# Shaping a nanobody against an HPr family protein

A methionine on one of the target's helices lies against both the framework and the binding loops of our starting nanobody. The target is an HPr family phosphocarrier protein from Metabacillus. All structures and effects described here come from computational prediction, and real binding may differ.

Target sequence: MIKKQFKMKPNTGIARLSAMLVIVSSRFSSKIELEYQGHKVNLKNSAQSLMELMDLKLYPGCQFLITVHGVDAYEALHTINVHIREAQAVKNSKKLVLLENVKLSL

Starting nanobody: EVQLVESGGGLVQAGESLRLSCAASGSIGGEVVMGWYRQPPGKQREGVAAILRSGTPFYAESVKGRFAISKANAKNTVYLQMNSLRPEDTAVYYCKVRLRYPSYWGQGTQVTVSS

Predicted starting complex, target first:
């Protein structure tokens, strides 16, 4: 089991971030969970995960924890970290759309 | 303020189809996720399908391949096409719209699938 804390940057799109987390998490076999203020969301439940993430009321400057457990846990957490950093940059709106398209192609 | 009105529920036989609609009144802008929850008898509400503004859909594993979510942006309307219905799909179906902070729920529409 491995985990990393992340900080939500200003002007981060909540729906965009949430969708990316769910899409990226679906690519790995590990259990992946987000925790915020004592609330835990399983990121492997597709539509439910997305809606629960949106209900967490994350705000710019908050911190959340991602916990990963499984055989591909290191690859999963590394990939999540890269995508969170990219999704929080102002210029990364096109990358989120591309990520969604790649998943739909698979 | 947003109001959601669901329609399209009803009683059907197993194997049949229904199409649910959820029309949103009021202003919807910015980051939005639209979707469907359902509450089976005696169970907790569970997420069924969601769709991003981009049109990217998400589905619960139990409905993949049978249900299809879509939207008509010009009408502020989201649809759930439910094919190959099973008795276990019996539930009250709720539309939900999640804006940045406020979430809005519809009143619910009953779907009953008899065997």
């Amino acid at each position: 089991m491995i985990k990393k804390q992340f900080k939500m940057k200003p002007n981060t799109g909540i729906a965009r971030l949430s969708a990316m987390l769910v899409i990226v998490s679906s690519r790995f076999s590990s259990k992946i969970e987000l925790e915020y203020q004592g609330h835990k969301v399983n990121l492997k439940n597709s539509a439910q995960s997305l809606m629960e993430l949106m209900d967490l009321k994350l705000y710019p400057g908050c911190q959340f924890l991602i916990t990963v457990h499984g055989v591909d846990a290191y690859e999963a957490l590394h990939t999540i970290n890269v995508h969170i950093r990219e999704a929080q940059a102002v210029k990364n709106s096109k990358k989120l759309v591309l990520l969604e398209n790649v998943k739909l192609s698979l | 303020e947003v109001q959601l009105v669901e329609s399209g529920g009803g009683l059907v036989q197993a194997g049949e189809s229904l199409r649910l609609s959820c029309a949103a009144s009021g202003s919807i802008g910015g980051e939005v996720v639209m979707g469907w929850y359902r509450q089976p008898p005696g169970k907790q509400r569970e997420g069924v399908a969601a769709i991003l503004r981009s049109g990217t859909p998400f589905y619960a594993e139990s409905v993949k391949g049978r249900f299809a979510i879509s939207k008509a942006n010009a009408k502020n309307t989201v649809y759930l096409q439910m094919n190959s219905l099973r008795p276990e799909d019996t539930a009250v179906y709720y539309c939900k719209v999640r804006l940045r902070y406020p979430s809005y729920w519809g009143q619910g529409t009953q779907v009953t699938v008899s065997s």

Numbering runs sequentially along each chain, without an antibody numbering scheme. That methionine is the target's Met51, part of a greasy surface with Ala19, Val22, Ile23, Ala47, Leu50 and Met54, bordered by Asp55 and Lys57. Each candidate makes replacements in the running best, which is initially the starting nanobody.

## 1. K96N and S103R

After K96N and S103R, the binder is predicted to hold the target more loosely than the running best does. In CDR3, Lys96 lies against the target's Met51 and forms a salt bridge with Asp55, while Ser103 hydrogen-bonds to that aspartate. Asn96 makes no lasting contact. Arg103 supplies a new bridge to Asp55, but apparently the exchange does not pay.

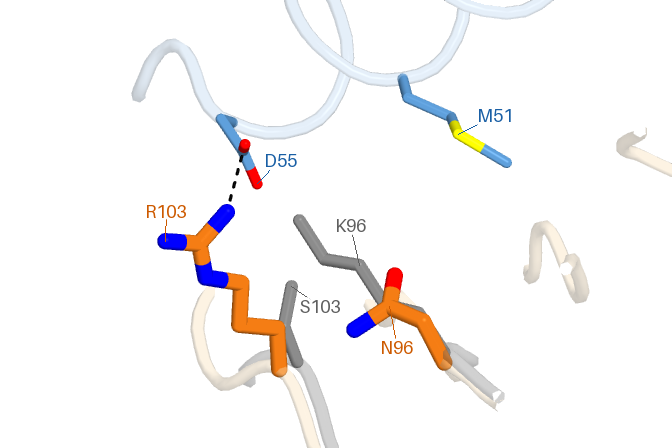
K96N and S103R near the target's Met51 and Asp55, with old side chains gray, new ones orange and target residues blue. These views use one predicted model apiece and draw its polar contacts as dashes; the description keeps to bonds found in a majority of the models.

## 2. L52F and L99Y

In this binder, L52F with L99Y sharply reduces predicted binding. Leu52 in CDR2 rests on the target's Ala19 and Leu50, whereas Leu99 in CDR3 has no regular partner. The candidate cannot be placed reliably on the target. A ring may crowd position 52, though either replacement could be responsible.

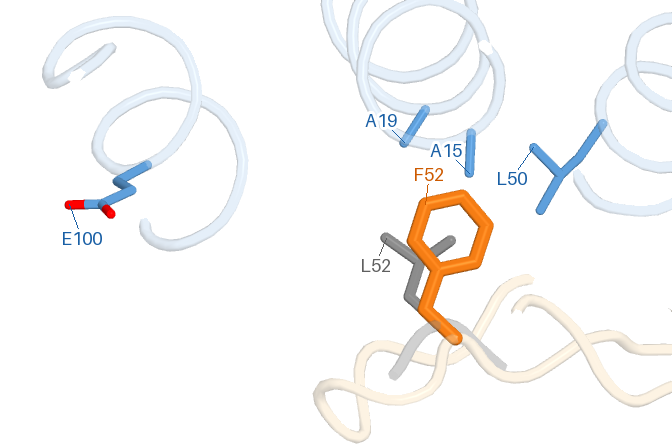
L52F beside the target's Ala15, Ala19 and Leu50.

## 3. V33A and F58Y

Variant V33A/F58Y behaves in the model as a severely compromised binder, with no dependable binding position. Val33 in CDR1 covers the target's Leu50, Met51 and Met54, and Phe58 in CDR2 nestles among Ala19, Val22, Ile23, Ala47 and Leu50. Shrinking the valine and adding a hydroxyl to the ring could each spoil hydrophobic packing.

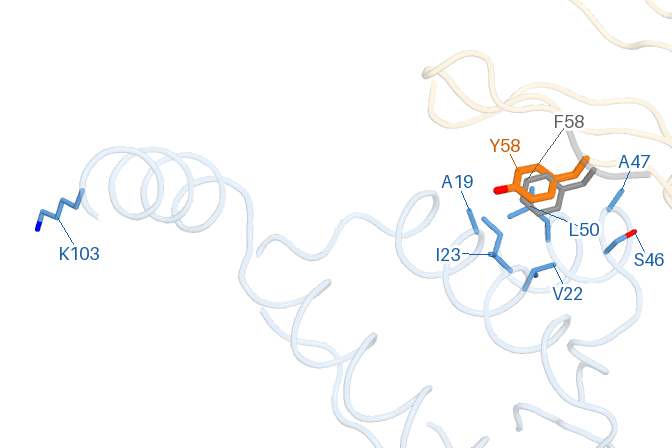
F58Y among the target's Ala19, Val22, Ile23, Ala47 and Leu50.

## 4. G35L and Y59L

The G35L/Y59L variant is expected to lose much of its affinity. Gly35 in CDR1 only grazes the target's Met51, and Tyr59 in CDR2 makes a backbone hydrogen bond to Ser46. No convincing complex emerges. Leucine keeps that backbone, so crowding at position 35 is a plausible but untested explanation.

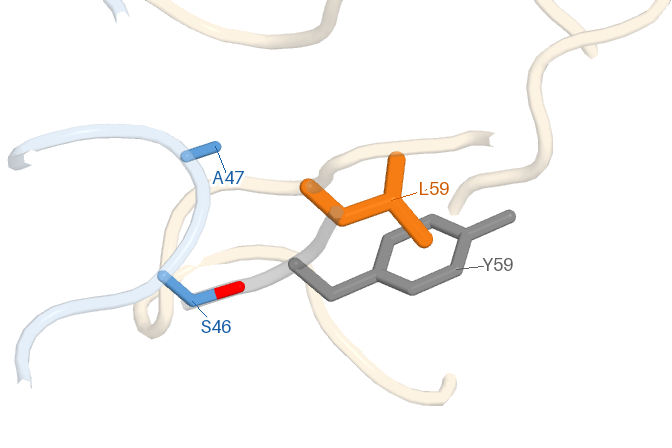
Y59L near the target's Ser46 and Ala47.

## 5. P57Y

The modeled complex suggests that P57Y loosens binding relative to the running best. Neither proline nor tyrosine at this CDR2 position touches the target consistently, so contacts do not explain the loss.

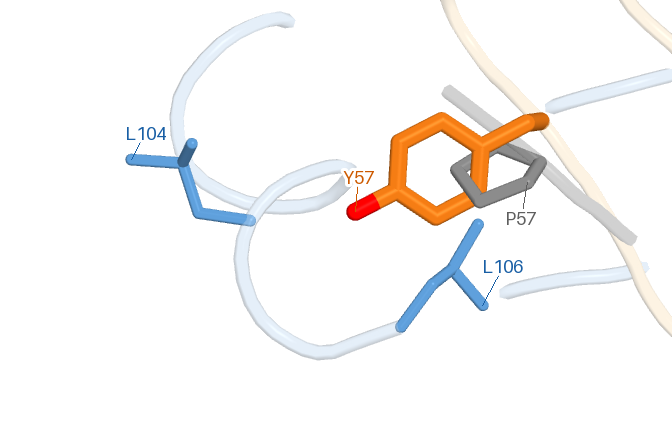
P57Y with the target's Leu104 and Leu106.

## 6. L52S and F58I

After L52S and F58I, the binder is predicted to grip far more loosely, and its placement becomes uncertain. Both replacements remove nonpolar surface from binder residues that meet the target's Ala19 and Leu50. Isoleucine is still hydrophobic, but may not fill the space of a flat ring.

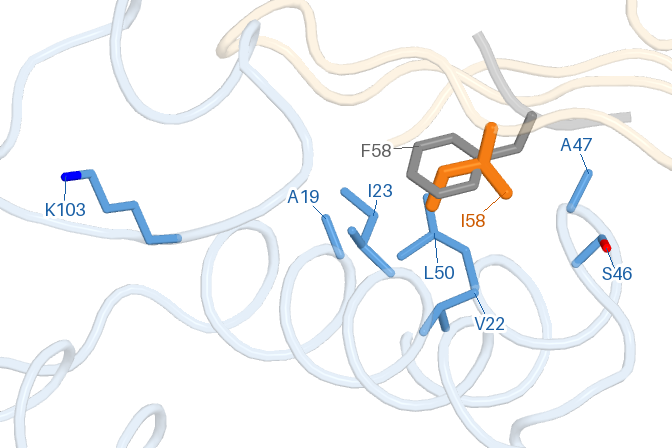
F58I facing the target's Ala19, Val22, Ile23 and Leu50.

## 7. T56R

In this binder, T56R leaves predicted binding about the same. Thr56 in CDR2 has no stable contact, while arginine reaches the target's Ile23. An added contact need not bring a gain, and the starting design remains the running best.

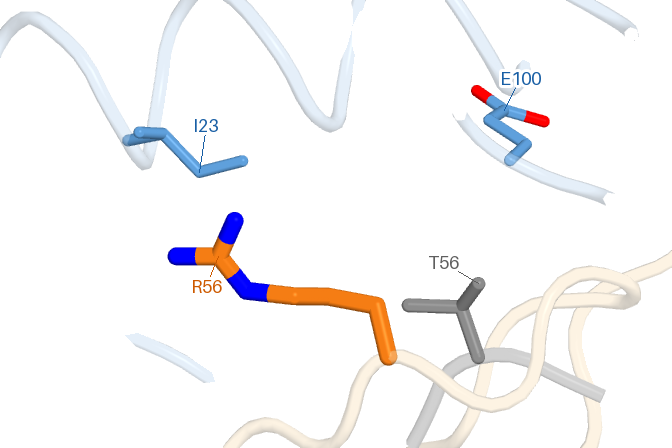
T56R near the target's Ile23 and Glu100.

## 8. L52F and R98K

Variant L52F/R98K is modeled as a badly compromised binder that finds no trustworthy position. Arg98 in CDR3 lies along the target's Met54, hydrogen-bonds to its backbone and pairs with Asp55. Lysine keeps the charge but changes the geometry. L52F has now featured in two large losses, which raises suspicion without isolating it.

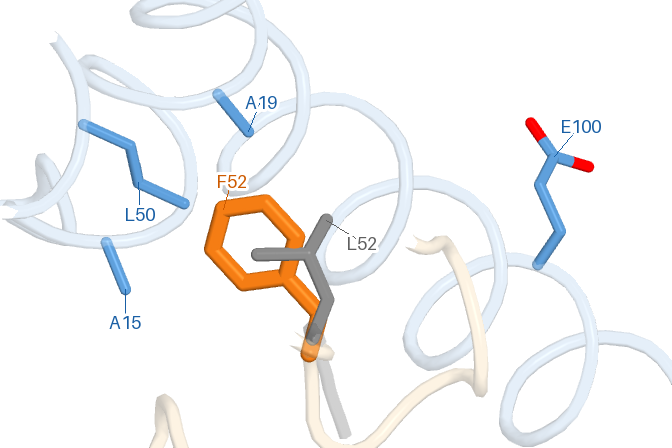
L52F with the target's Ala15, Ala19 and Leu50.

## 9. P57T and Y101R

The P57T/Y101R variant is expected to gain affinity. Thr57, like the proline, stays clear of the target, and Arg101 in CDR3 just brushes the target's Lys57, where tyrosine had no firm contact. The binder's Val33 and Lys96 even lose touch with the target's Leu50 and Met51, respectively. These contacts do not account for the gain, but both replacements enter the running best.

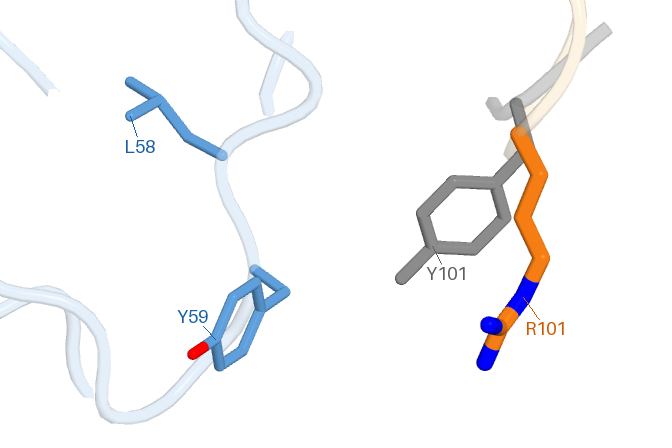
Y101R near the target's Leu58 and Tyr59.

## 10. S103Y

The modeled complex suggests that S103Y greatly loosens binding. The binder's Ser103 hydrogen-bonds to the target's Asp55; tyrosine gives up that bond and leans on the target's Lys57 instead. This lone replacement suggests that the position needs a hydroxyl close to the backbone, rather than at the end of a bulky ring.

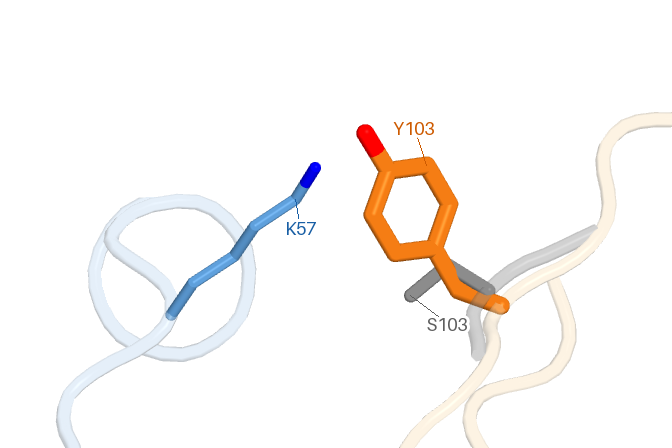
S103Y beside the target's Lys57, with the old binder overlaid on the new pose.

## 11. T56L and P102A

After T56L and P102A, the binder is predicted to hold on more tightly than the running best does. Leu56 meets the target's Leu104, a hydrophobic contact that threonine lacked, and the binder's framework Tyr37 gains the target's Gln48. Neither proline nor alanine at 102 has a steady partner here, although alanine may let CDR3 relax. Both replacements are carried forward, with the credit undivided.

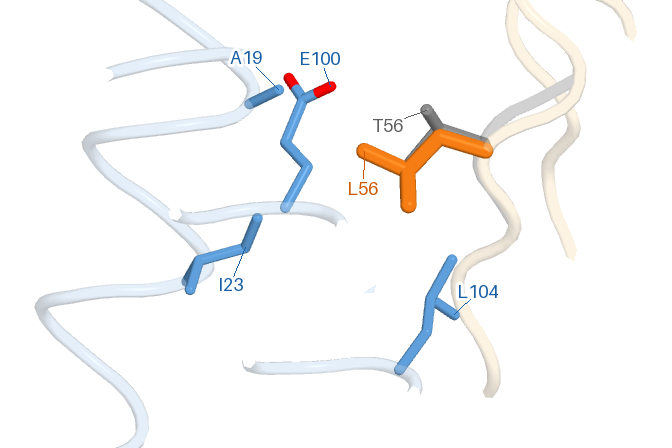
T56L near the target's Ile23 and Leu104, with the old binder overlaid on the new pose.

## 12. K96Y and R98E

In this binder, K96Y with R98E greatly reduces predicted binding. Both original side chains form salt bridges with the target's Asp55, although Arg98 also sits near the target's positive Lys57. Tyr96 merely skims Met51, and Glu98 pairs with Lys57 but brings negative charge close to Asp55. The binder shifts and sheds contacts with the target's Gln48, Met51 and Met54. Leaving Asp55 without a positive partner is a likely cause.

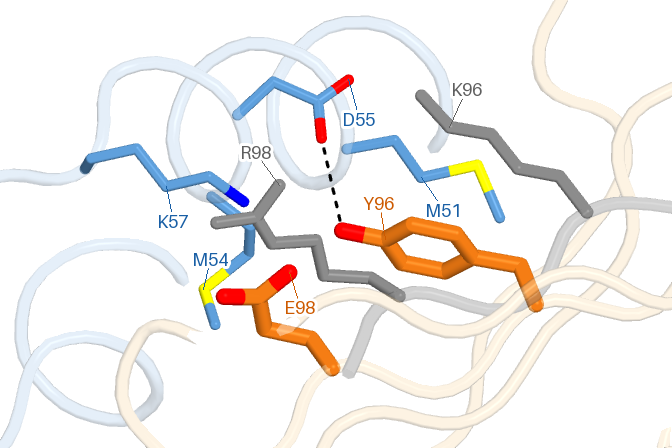
K96Y and R98E around the target's Met51, Met54, Asp55 and Lys57.

## 13. V32S and F58W

Variant V32S/F58W behaves as a much poorer binder in the prediction, with no credible arrangement on the target. Serine removes the nonpolar side chain that Val32 in CDR1 sets against the target's Met54, and tryptophan may be too large for the hollow that holds the binder's Phe58.

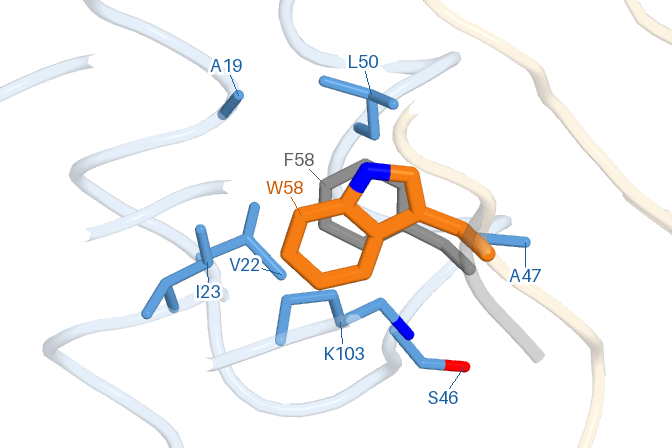
F58W among the target's Ala19, Val22, Ile23 and Leu50.

## 14. F58Y and S103H

The F58Y/S103H variant is expected to lose affinity steeply, and its position is unresolved. Tyrosine again brings a polar group toward the target's hydrophobic patch, while histidine displaces the serine bonded to the target's Asp55. Either could be enough.

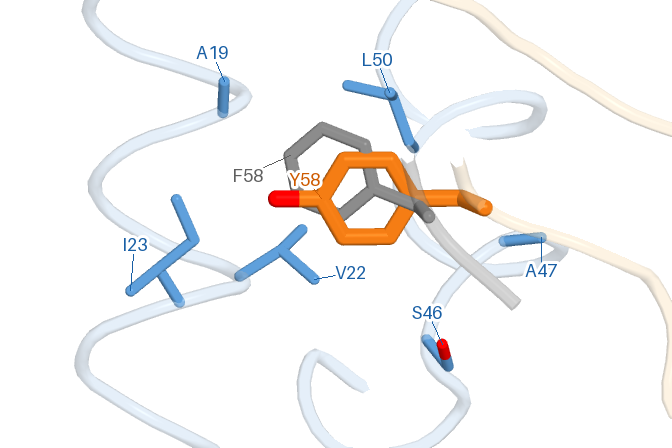
F58Y facing the target's Ala19, Val22, Ile23 and Leu50.

## 15. L52E and Y59W

The modeling suggests that L52E with Y59W loosens binding drastically, leaving no well-defined complex. Glutamate puts a charge where the binder's Leu52 meets the target's Leu50, which is probably costly. Tryptophan could keep the backbone bond to the target's Ser46, but its bulk may matter too.

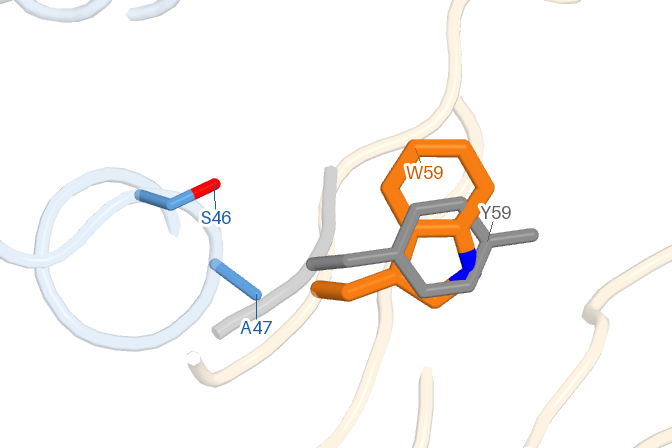
Y59W near the target's Ser46 and Ala47.

## 16. R98A

After R98A, the binder is predicted to hold the target more tightly, and this becomes the running best. Alanine still touches the target's Met54, losing both the bridge to Asp55 and the unfavorable closeness to Lys57. The binder's Glu31 regains contact with the target's Gly13 and Ile14, while its Val32 and Ala50 slip off Met54 and Met51. With the binder's Lys96 still available to Asp55, relief from repulsion plausibly outweighs the lost bridge.

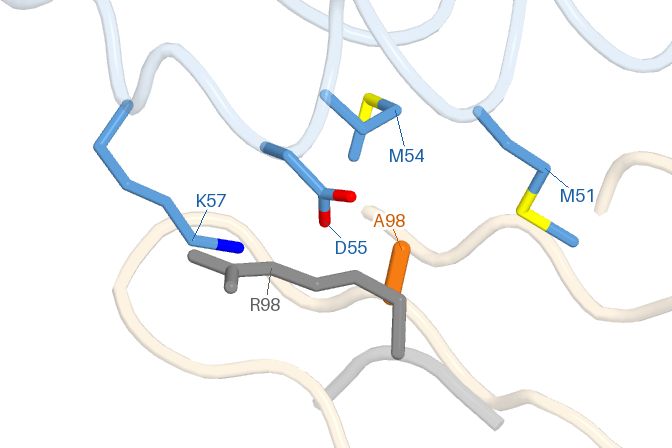
R98A beside the target's Met54, Asp55 and Lys57.

## 17. A98S

In this binder, A98S does not appreciably alter predicted binding. Serine touches the target's Met54 as alanine does, and the binder's Ala50 takes up contact with Met51 as Val33 and Lys96 let go. Either small, uncharged residue seems to suit, and alanine stays.

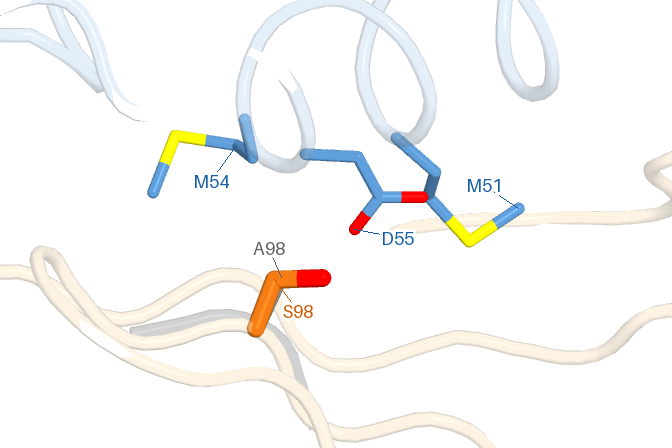
A98S near the target's Met51, Met54 and Asp55.

## 18. Y59F and S103T

Variant Y59F/S103T is modeled as roughly equivalent to the running best, which is retained. Phe59 preserves the backbone bond to the target's Ser46, so the tyrosine hydroxyl appears dispensable. Thr103 keeps the hydrogen bonds that serine now makes to the target's Asp55 and Lys57.

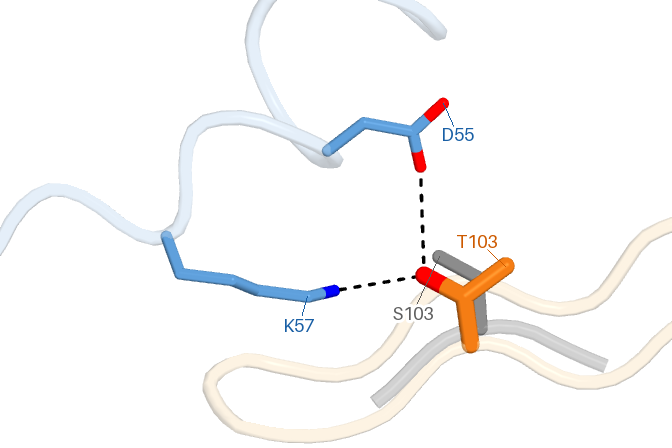
S103T beside the target's Asp55 and Lys57.

## 19. L52T and T57A

The L52T/T57A variant is expected to keep about the affinity of the running best and is not adopted. Leu52 lies against the target's Ala15 and Ala19, whereas threonine only lightly meets Ala19 and Leu50. The binder's position 57 still makes no contact. New contacts from the binder's Ala50 and Leu56 to the target's Met51 and Ile23 may compensate.

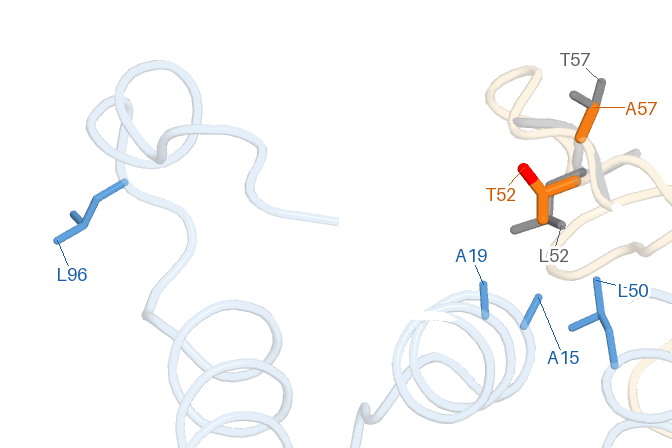
L52T and T57A with the target's Ala15, Ala19 and Leu50.

## What this target wants

The best design overall is candidate 16, carrying T56L, P57T, R98A, Y101R and P102A. Its predicted binding is far better than that of the start, with a confidently modeled interface.

Final nanobody: EVQLVESGGGLVQAGESLRLSCAASGSIGGEVVMGWYRQPPGKQREGVAAILRSGLTFYAESVKGRFAISKANAKNTVYLQMNSLRPEDTAVYYCKVALRRASYWGQGTQVTVSS

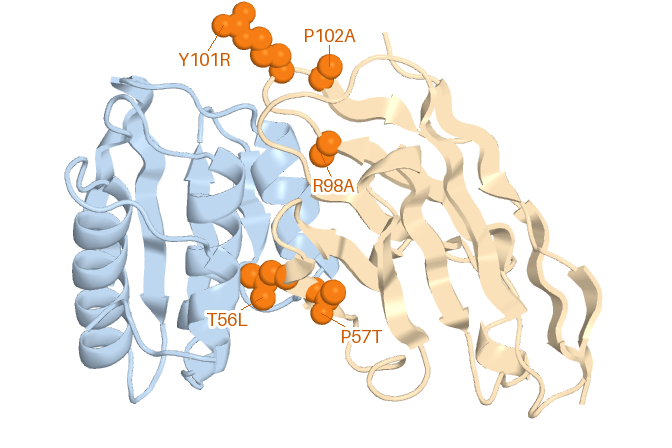
The whole final complex, with the target pale blue, the binder pale orange and side chains that differ from the start as orange spheres.

The predictions favor a hydrophobic center, with the binder's Phe58 against the target's Ala19, Val22, Ile23, Ala47 and Leu50, and its Val33 and Tyr37 over Met51. Every candidate that replaces Phe58 fares much worse, though always with a second replacement. Binder position 52 accepts leucine or, in one pairing, threonine, and leucine at 56 belongs to a favorable pair.

At the edges, the binder's Glu31 hydrogen-bonds to the backbone of the target's Ile14 and Ala15, while the backbones of Gly47 and Tyr59 engage the target's Gln48 and Ser46. Facing the target's Asp55 and Lys57, the predictions favor lysine at binder position 96, a small uncharged residue at 98, and serine or threonine at 103. They argue against bulk at 103, tyrosine at 57, a ring or charge at 52, and leaving the target's Asp55 without a positive partner.